Designing a nanobody against thiamine biosynthesis protein ThiS

The target is ThiS from Bacillota, a small sulfur carrier protein of thiamine biosynthesis.

Target sequence: MTIIVNGENINIPESVNTLQDLVHHYNLENKIIVIEQNKEIISQNNYHQQILKNNDVIEIVNFVGGG

Starting nanobody: QVQLVETGGGLVQPGGSLRLSCTASGYNPKDYYDNWVRQAPGKGLEWLSGIESRDDDAYYVDSVKGRFTISRDNAKNTLYLQMNSLQPDDTAVYFCARVSIGEPIIHEIYWGQGTQVTVSS

In silico complex, binder last:
């Protein structure tokens, strides 16, 4: 499946189906992040339920520091 | 539930300055990390700066270092962003965001409503 992450086309494995899977794919589980999927901010509580679709536009914003 | 309210936005000429304020009310987490984030017209969110509640350590994205200063007044429960040398590409809606800290897994993020900053001649 191909998605756009931070403006770049990315081919992701078939095992990556949800936003939570994408977070794991980038090793971001213990970072402070905000994810927009198609211009909508997705609550972290919904990452496990939020399905990735081909050509989704994903913006991942990392808050530096904290912790 | 913490509530955040931003003020201080407005119209300013290139080279000008503004100070944004973000006043927090309601229940606060034990530890938190306060941040400024902006969104330019038609663009995604951009993290700008953060300040820790415990030791006031401050962090900045490179594009604003030397121009923007984050600070906090604990007596007023208010976060500030001093913005100097503003240019047209700083035009955006500016949000404060408070990240709750202390749980091992999940960060709750609380957002203000945003304040518009417009830099134009």
């Amino acid at each position: 499946m191909t998605i756009i992450v931070n403006g770049e086309n990315i081919n992701i494995p078939e095992s990556v189906n949800t936003l939570q899977d994408l977070v794991h794919h980038y090793n971001l589980e213990n970072k402070i992040i905000v994810i927009e999927q198609n211009k909508e901010i997705i609550s972290q509580n919904n990452y496990h339920q939020q399905i990735l679709k081909n050509n989704d536009v994903i913006e991942i914003v990392n808050f530096v520091g904290g912790g | 539930q913490v509530q955040l309210v931003e003020t201080g936005g407005g119209l300013v000429q290139p080279g000008g300055s503004l100070r944004l304020s973000c006043t927090a009310s309601g229940y606060n987490p034990k530890d938190y990390y306060d941040n400024w984030v902006r969104q330019a017209p038609g663009k995604g969110l951009e993290w700008l700066s953060g300040i820790e509640s415990r030791d006031d350590d401050a962090y900045y994205v490179d594009s604003v270092k030397g121009r923007f200063t984050i600070s906090r007044d604990n007596a007023k429960n208010t976060l500030y962003l001093q913005m100097n040398s503003l240019q047209p590409d700083d035009t955006a809606v500016y949000f404060c965001a408070r990240v709750s800290i202390g749980e091992p897994i999940i960060h709750e993020i609380y957002w203000g409503q945003g304040t518009q900053v417009t830099v134009s001649s």

The site combines a largely hydrophobic patch, including target I32, V34, I41 and F63, with the tail residues V64, G65 and G66. Target Q44 lies in a helix at its edge. Numbering is sequential along each chain and follows no antibody scheme. All structures and binding changes described here are computed, not measured. Each round makes substitutions in the running best nanobody, initially the starting design.

Round 1. Substituting Y to S at position 33, N to V at 35 and I to L at 105 is predicted to impair binding greatly. In CDR1, Y33 had lain along the target tail, hydrogen bonding to the V64 backbone, while N35 rested against target F63. In CDR3, I105 only grazed target Q44. The variant has no reliable pose, and no single substitution can be blamed.

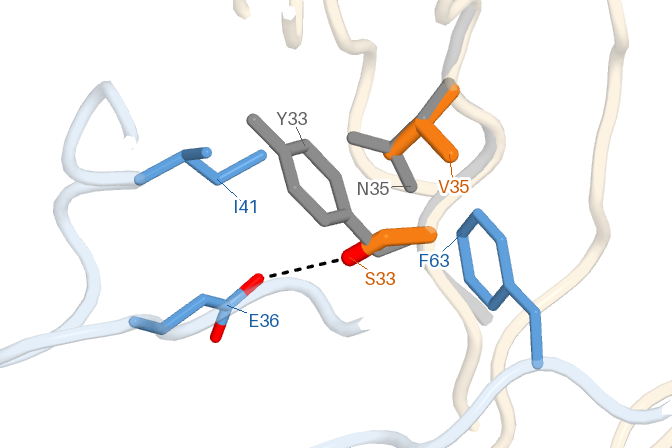
Y to S at 33 and N to V at 35, with the old binder laid onto the new pose, showing old side chains gray, new ones orange and target E36, I41 and F63 blue. These views use one predicted model apiece and draw its polar contacts as dashes; the text follows the consensus of the predictions, so the two can differ.

Round 2. With E to Y at position 52 and I to V at 106, the modelled interaction gets weaker. E52 in CDR2 had hydrogen bonded to the backbone of target G66, and I106 in CDR3 touched target Q44. The variant cannot be placed with confidence, leaving the cause open.

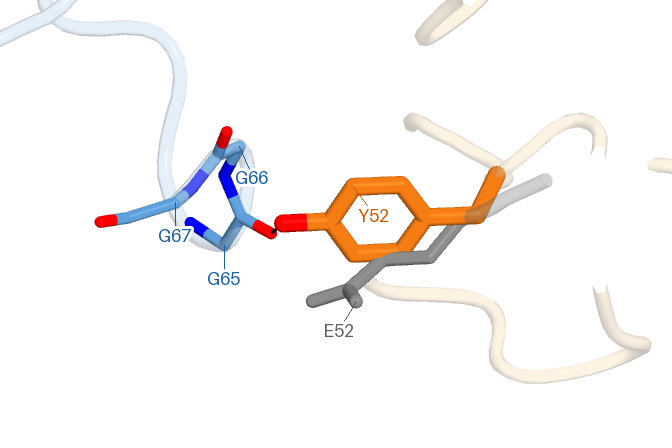
E to Y at 52, beside target G65, G66 and G67.

Round 3. Pairing Y to F at position 33 with N to D at 35 is computed to be highly unfavorable. The first removes a hydroxyl beside the target tail, and the second puts a charge next to target F63. No dependable pose emerges.

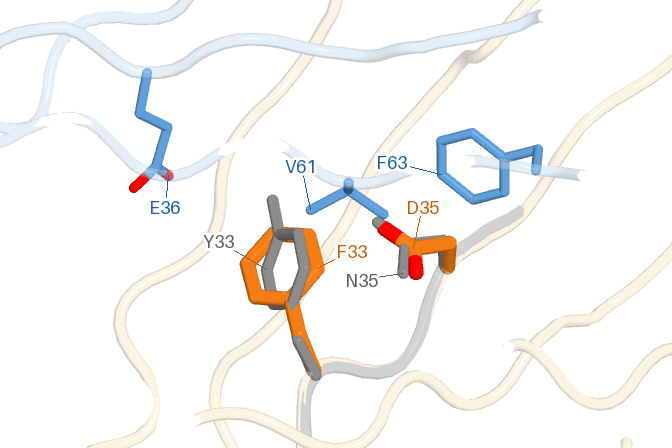
Y to F at 33 and N to D at 35, superposed on the new pose near target E36, V61 and F63.

Round 4. On its own, N to D at position 35 is predicted to impair binding severely. Aspartate is nearly the same shape as asparagine, so the cost may lie in burying a charge against target F63 or losing the amide's hydrogen bond donor. The pose is too uncertain to tell.

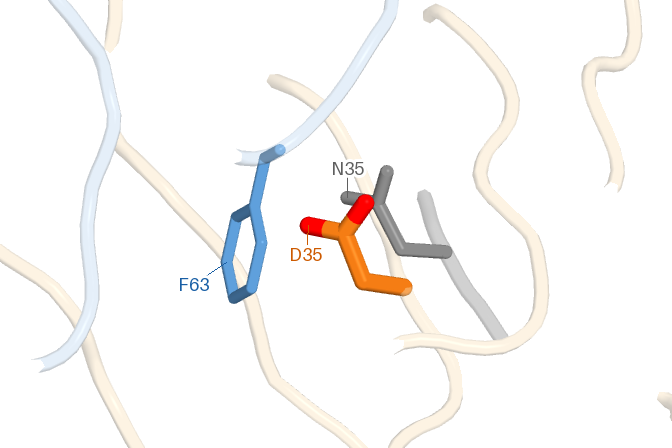
N to D at 35, beside target F63.

Round 5. With N to L at position 35, the modelled interaction gets much weaker. Leucine might seem a natural neighbor for target F63, yet no reliable pose results. Since charged and hydrophobic replacements both fare badly, this position probably needs the compact, neutral polarity of asparagine.

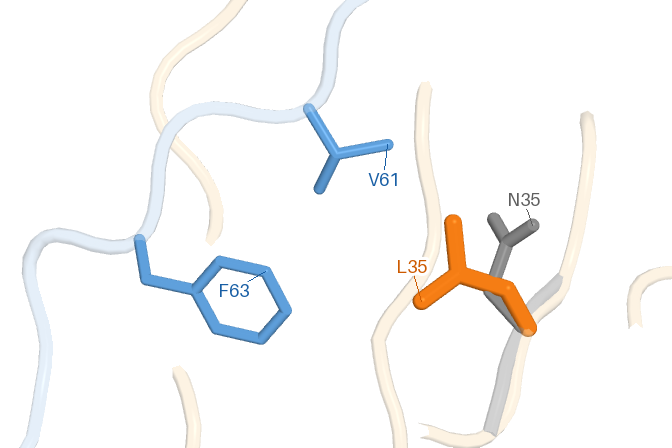
N to L at 35, superposed on the new pose near target V61 and F63.

Round 6. Substituting H to Y at position 107 is predicted to improve binding. In CDR3, histidine had leaned on target I32. Tyrosine keeps that contact, reaches target Q44 and hydrogen bonds to the backbone of target I33, while binder I109 gains contact with target F63. A longer aromatic side chain with a polar tip plausibly suits this mix of hydrophobic surface and available strand backbone. The variant becomes the running best.

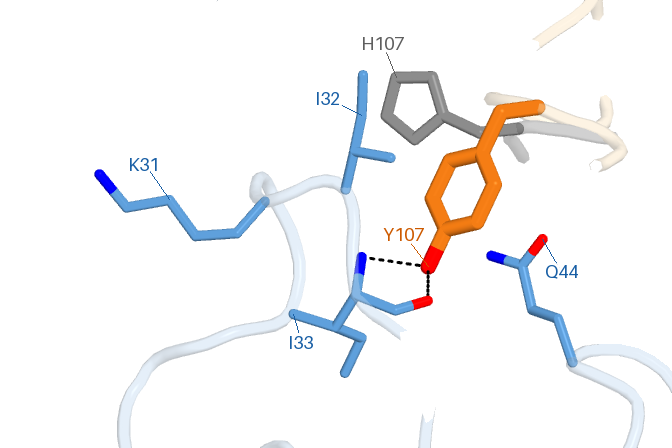
H to Y at 107, among target K31, I32, I33 and Q44.

Round 7. Substituting K to D at position 30 leaves predicted binding about the same. Neither residue holds a lasting contact with the target, which probably explains why this CDR1 position tolerates a charge reversal. K30 stays.

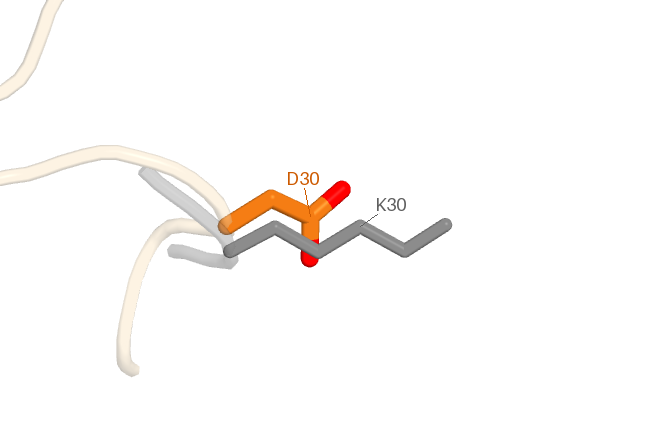
K to D at 30, with no target residue near enough to draw.

Round 8. Combining N to V at position 35, Y to T at 59 and A to Y at 97 is computed to be strongly unfavorable. Binder N35 and A97 had both met target F63, and Y59 lay against target G65. A tyrosine at 97 could crowd F63, but the pose is uncertain and position 35 is already known to be sensitive.

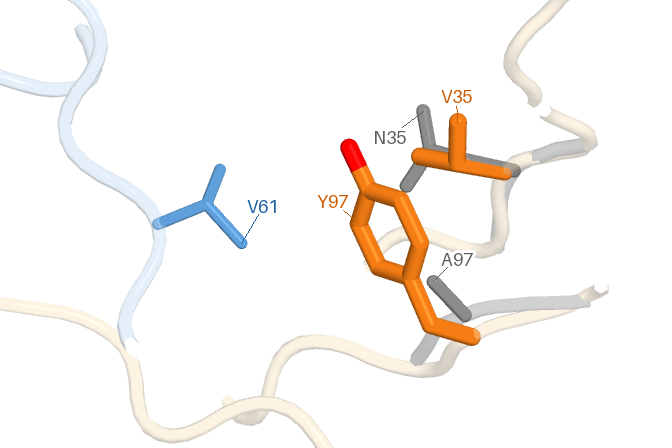
A to Y at 97 and N to V at 35, superposed on the new pose near target V61.

Round 9. With I to V at position 106, the modelled interaction is essentially unchanged. In the running best, I106 no longer contacts the target steadily, and neither does the shorter valine. The substitution is not kept.

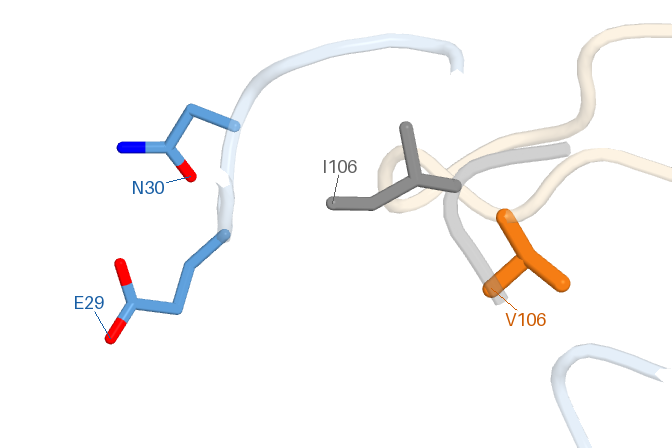
I to V at 106, with target E29 and N30.

Round 10. Substituting Y to E at position 33 and I to H at 105 is predicted to impair binding. Glutamate only brushes target V64, G65 and G66, losing the tyrosine's close packing and its hydrogen bond to V64. The backbone of binder H105 gains a hydrogen bond to target Q44, but the loss along the tail appears to outweigh it.

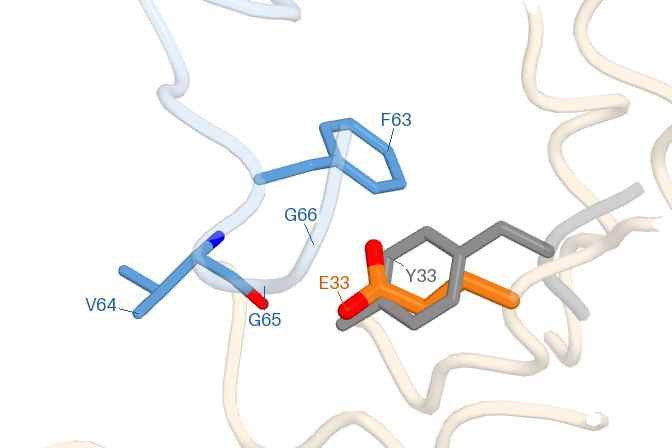
Y to E at 33, alongside target F63, V64, G65 and G66.

Round 11. Pairing A to I at position 58 with I to G at 105 is computed to be favorable. Position 58 has no persistent target contact before or after. At 105, a glancing touch on target Q44 becomes a hydrogen bond from the binder backbone. Histidine made such a bond too, so it does not require glycine. It may pay off here because Y33 is intact, though a contribution from I58 cannot be excluded. Both substitutions enter the running best.

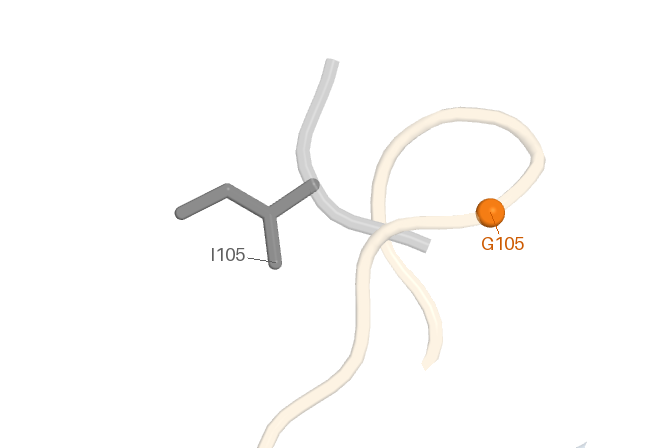
I to G at 105, superposed on the new pose, with no target residue near enough to draw.

Round 12. With P to A at position 29, E to W at 52 and V to A at 99, the modelled interaction gets stronger. W52 still lies against target G66, but its hydrogen bond goes to the backbone of G65 instead. A broad ring may suit these glycines, whose backbone is unshielded by side chains. Binder A99 keeps contact with target I32 but gives up F63, which binder Y33 now reaches. Binder Y59 loses a contact with target V64 gained in the previous round, and position 29 remains without steady contact. All three substitutions are carried forward, their separate effects unknown.

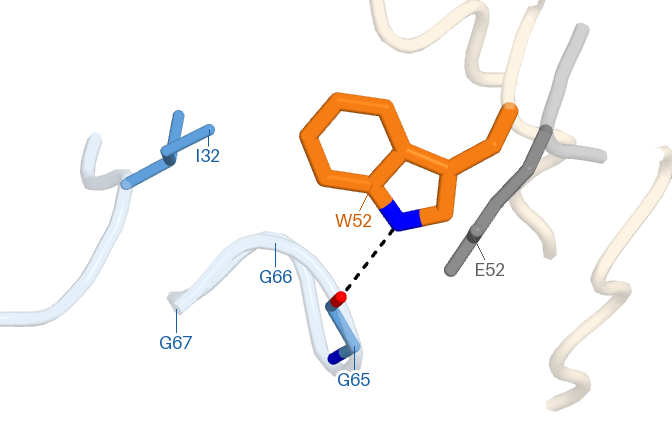
E to W at 52, with target I32, G65, G66 and G67.

Round 13. Substituting W to N at position 52, A to Y at 97 and Y to T at 107 is predicted to impair binding greatly. This removes the ring beside target G66 and adds bulk at target F63. It also replaces Y107, which had touched target I32 and hydrogen bonded to I33 and, through its own backbone, to Q44. With no trustworthy pose, any of these could be responsible.

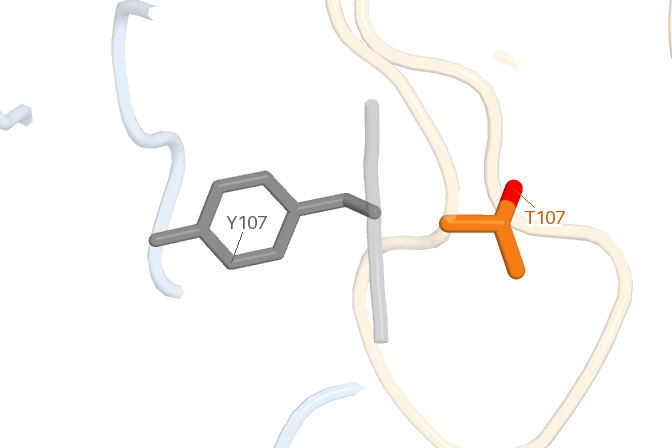
Y to T at 107, superposed on the new pose, with no target residue near enough to draw.

Round 14. Combining N to T at position 28, E to S at 103 and I to V at 106 is computed to be roughly neutral. Positions 28 and 103 form no stable target contacts in either version, and both residues at 106 merely skim target Q44. None is kept.

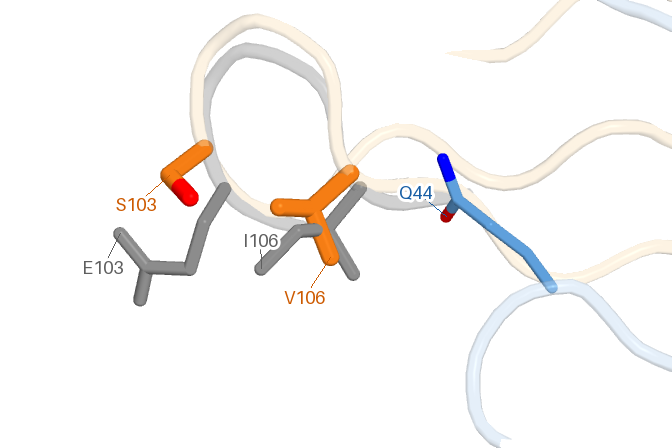
I to V at 106 and E to S at 103, with target Q44.

Round 15. Alone, I to V at position 106 again leaves predicted binding about the same. The touch on target Q44 stays marginal, suggesting that isoleucine's extra carbon contributes little. The running best stands.

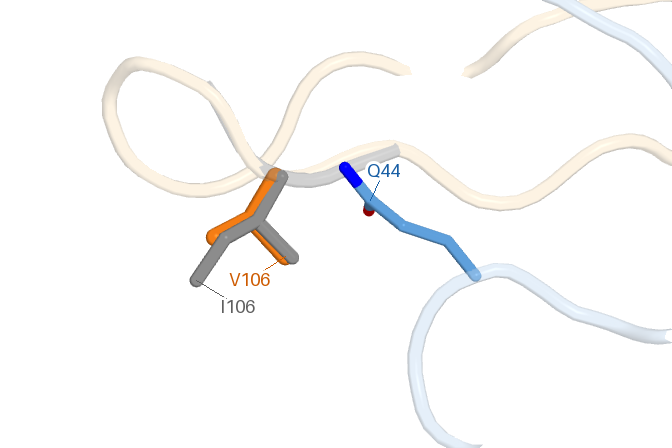
I to V at 106, near target Q44.

Round 16. With Y to M at position 33, N to L at 35 and Y to F at 59, the modelled interaction gets far weaker. The binder loses the ring that spanned target F63 to G66, the amide beside F63 and a hydroxyl from the residue touching G65. No reliable pose remains. Leucine at 35 was very damaging alone and may be enough to explain the result.

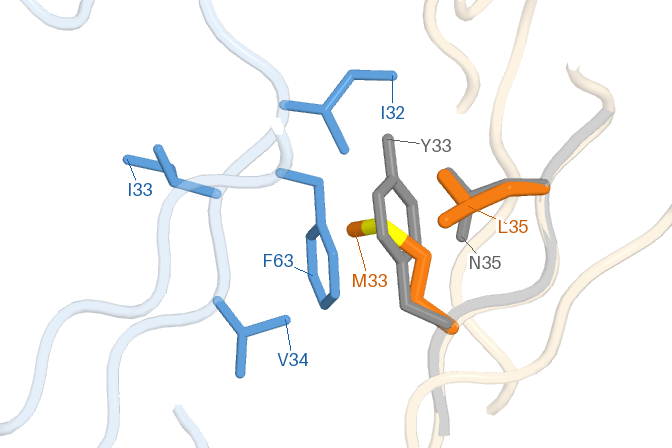
Y to M at 33 and N to L at 35, superposed on the new pose near target I32, I33, V34 and F63.

The best design overall comes from round 12 and carries A29, W52, I58, A99, G105 and Y107. Its interface is modelled with confidence, and it is predicted to bind far better than the starting nanobody.

Final sequence: QVQLVETGGGLVQPGGSLRLSCTASGYNAKDYYDNWVRQAPGKGLEWLSGIWSRDDDIYYVDSVKGRFTISRDNAKNTLYLQMNSLQPDDTAVYFCARASIGEPGIYEIYWGQGTQVTVSS

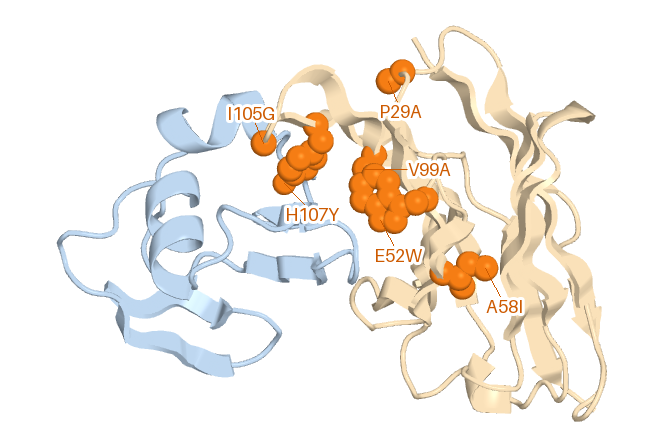
The final complex, with the target pale blue, the binder pale orange and side chains that differ from the start as orange spheres.

The predictions favor a binder that surrounds target F63, here with Y33, N35, A97 and I109 and the framework residues V37, W47 and W111. Along the target tail, they favor aromatic side chains that can hydrogen bond to backbone: Y33 and, in the best combination, W52, with Y59 packing alongside. A ring at 52 is no guarantee, since the variant with tyrosine there fared worse. The clearest single gain is tyrosine at 107, which bridges target I32, I33 and Q44, and a backbone hydrogen bond from position 105 to Q44 may help further. The substitutions tried at 28, 30, 103 and 106 offer no evident benefit. Above all, the predictions argue against replacing the neutral amide of N35 with an acidic or hydrophobic side chain. They also disfavor losing Y33 or enlarging A97, although that evidence comes only from combined substitutions.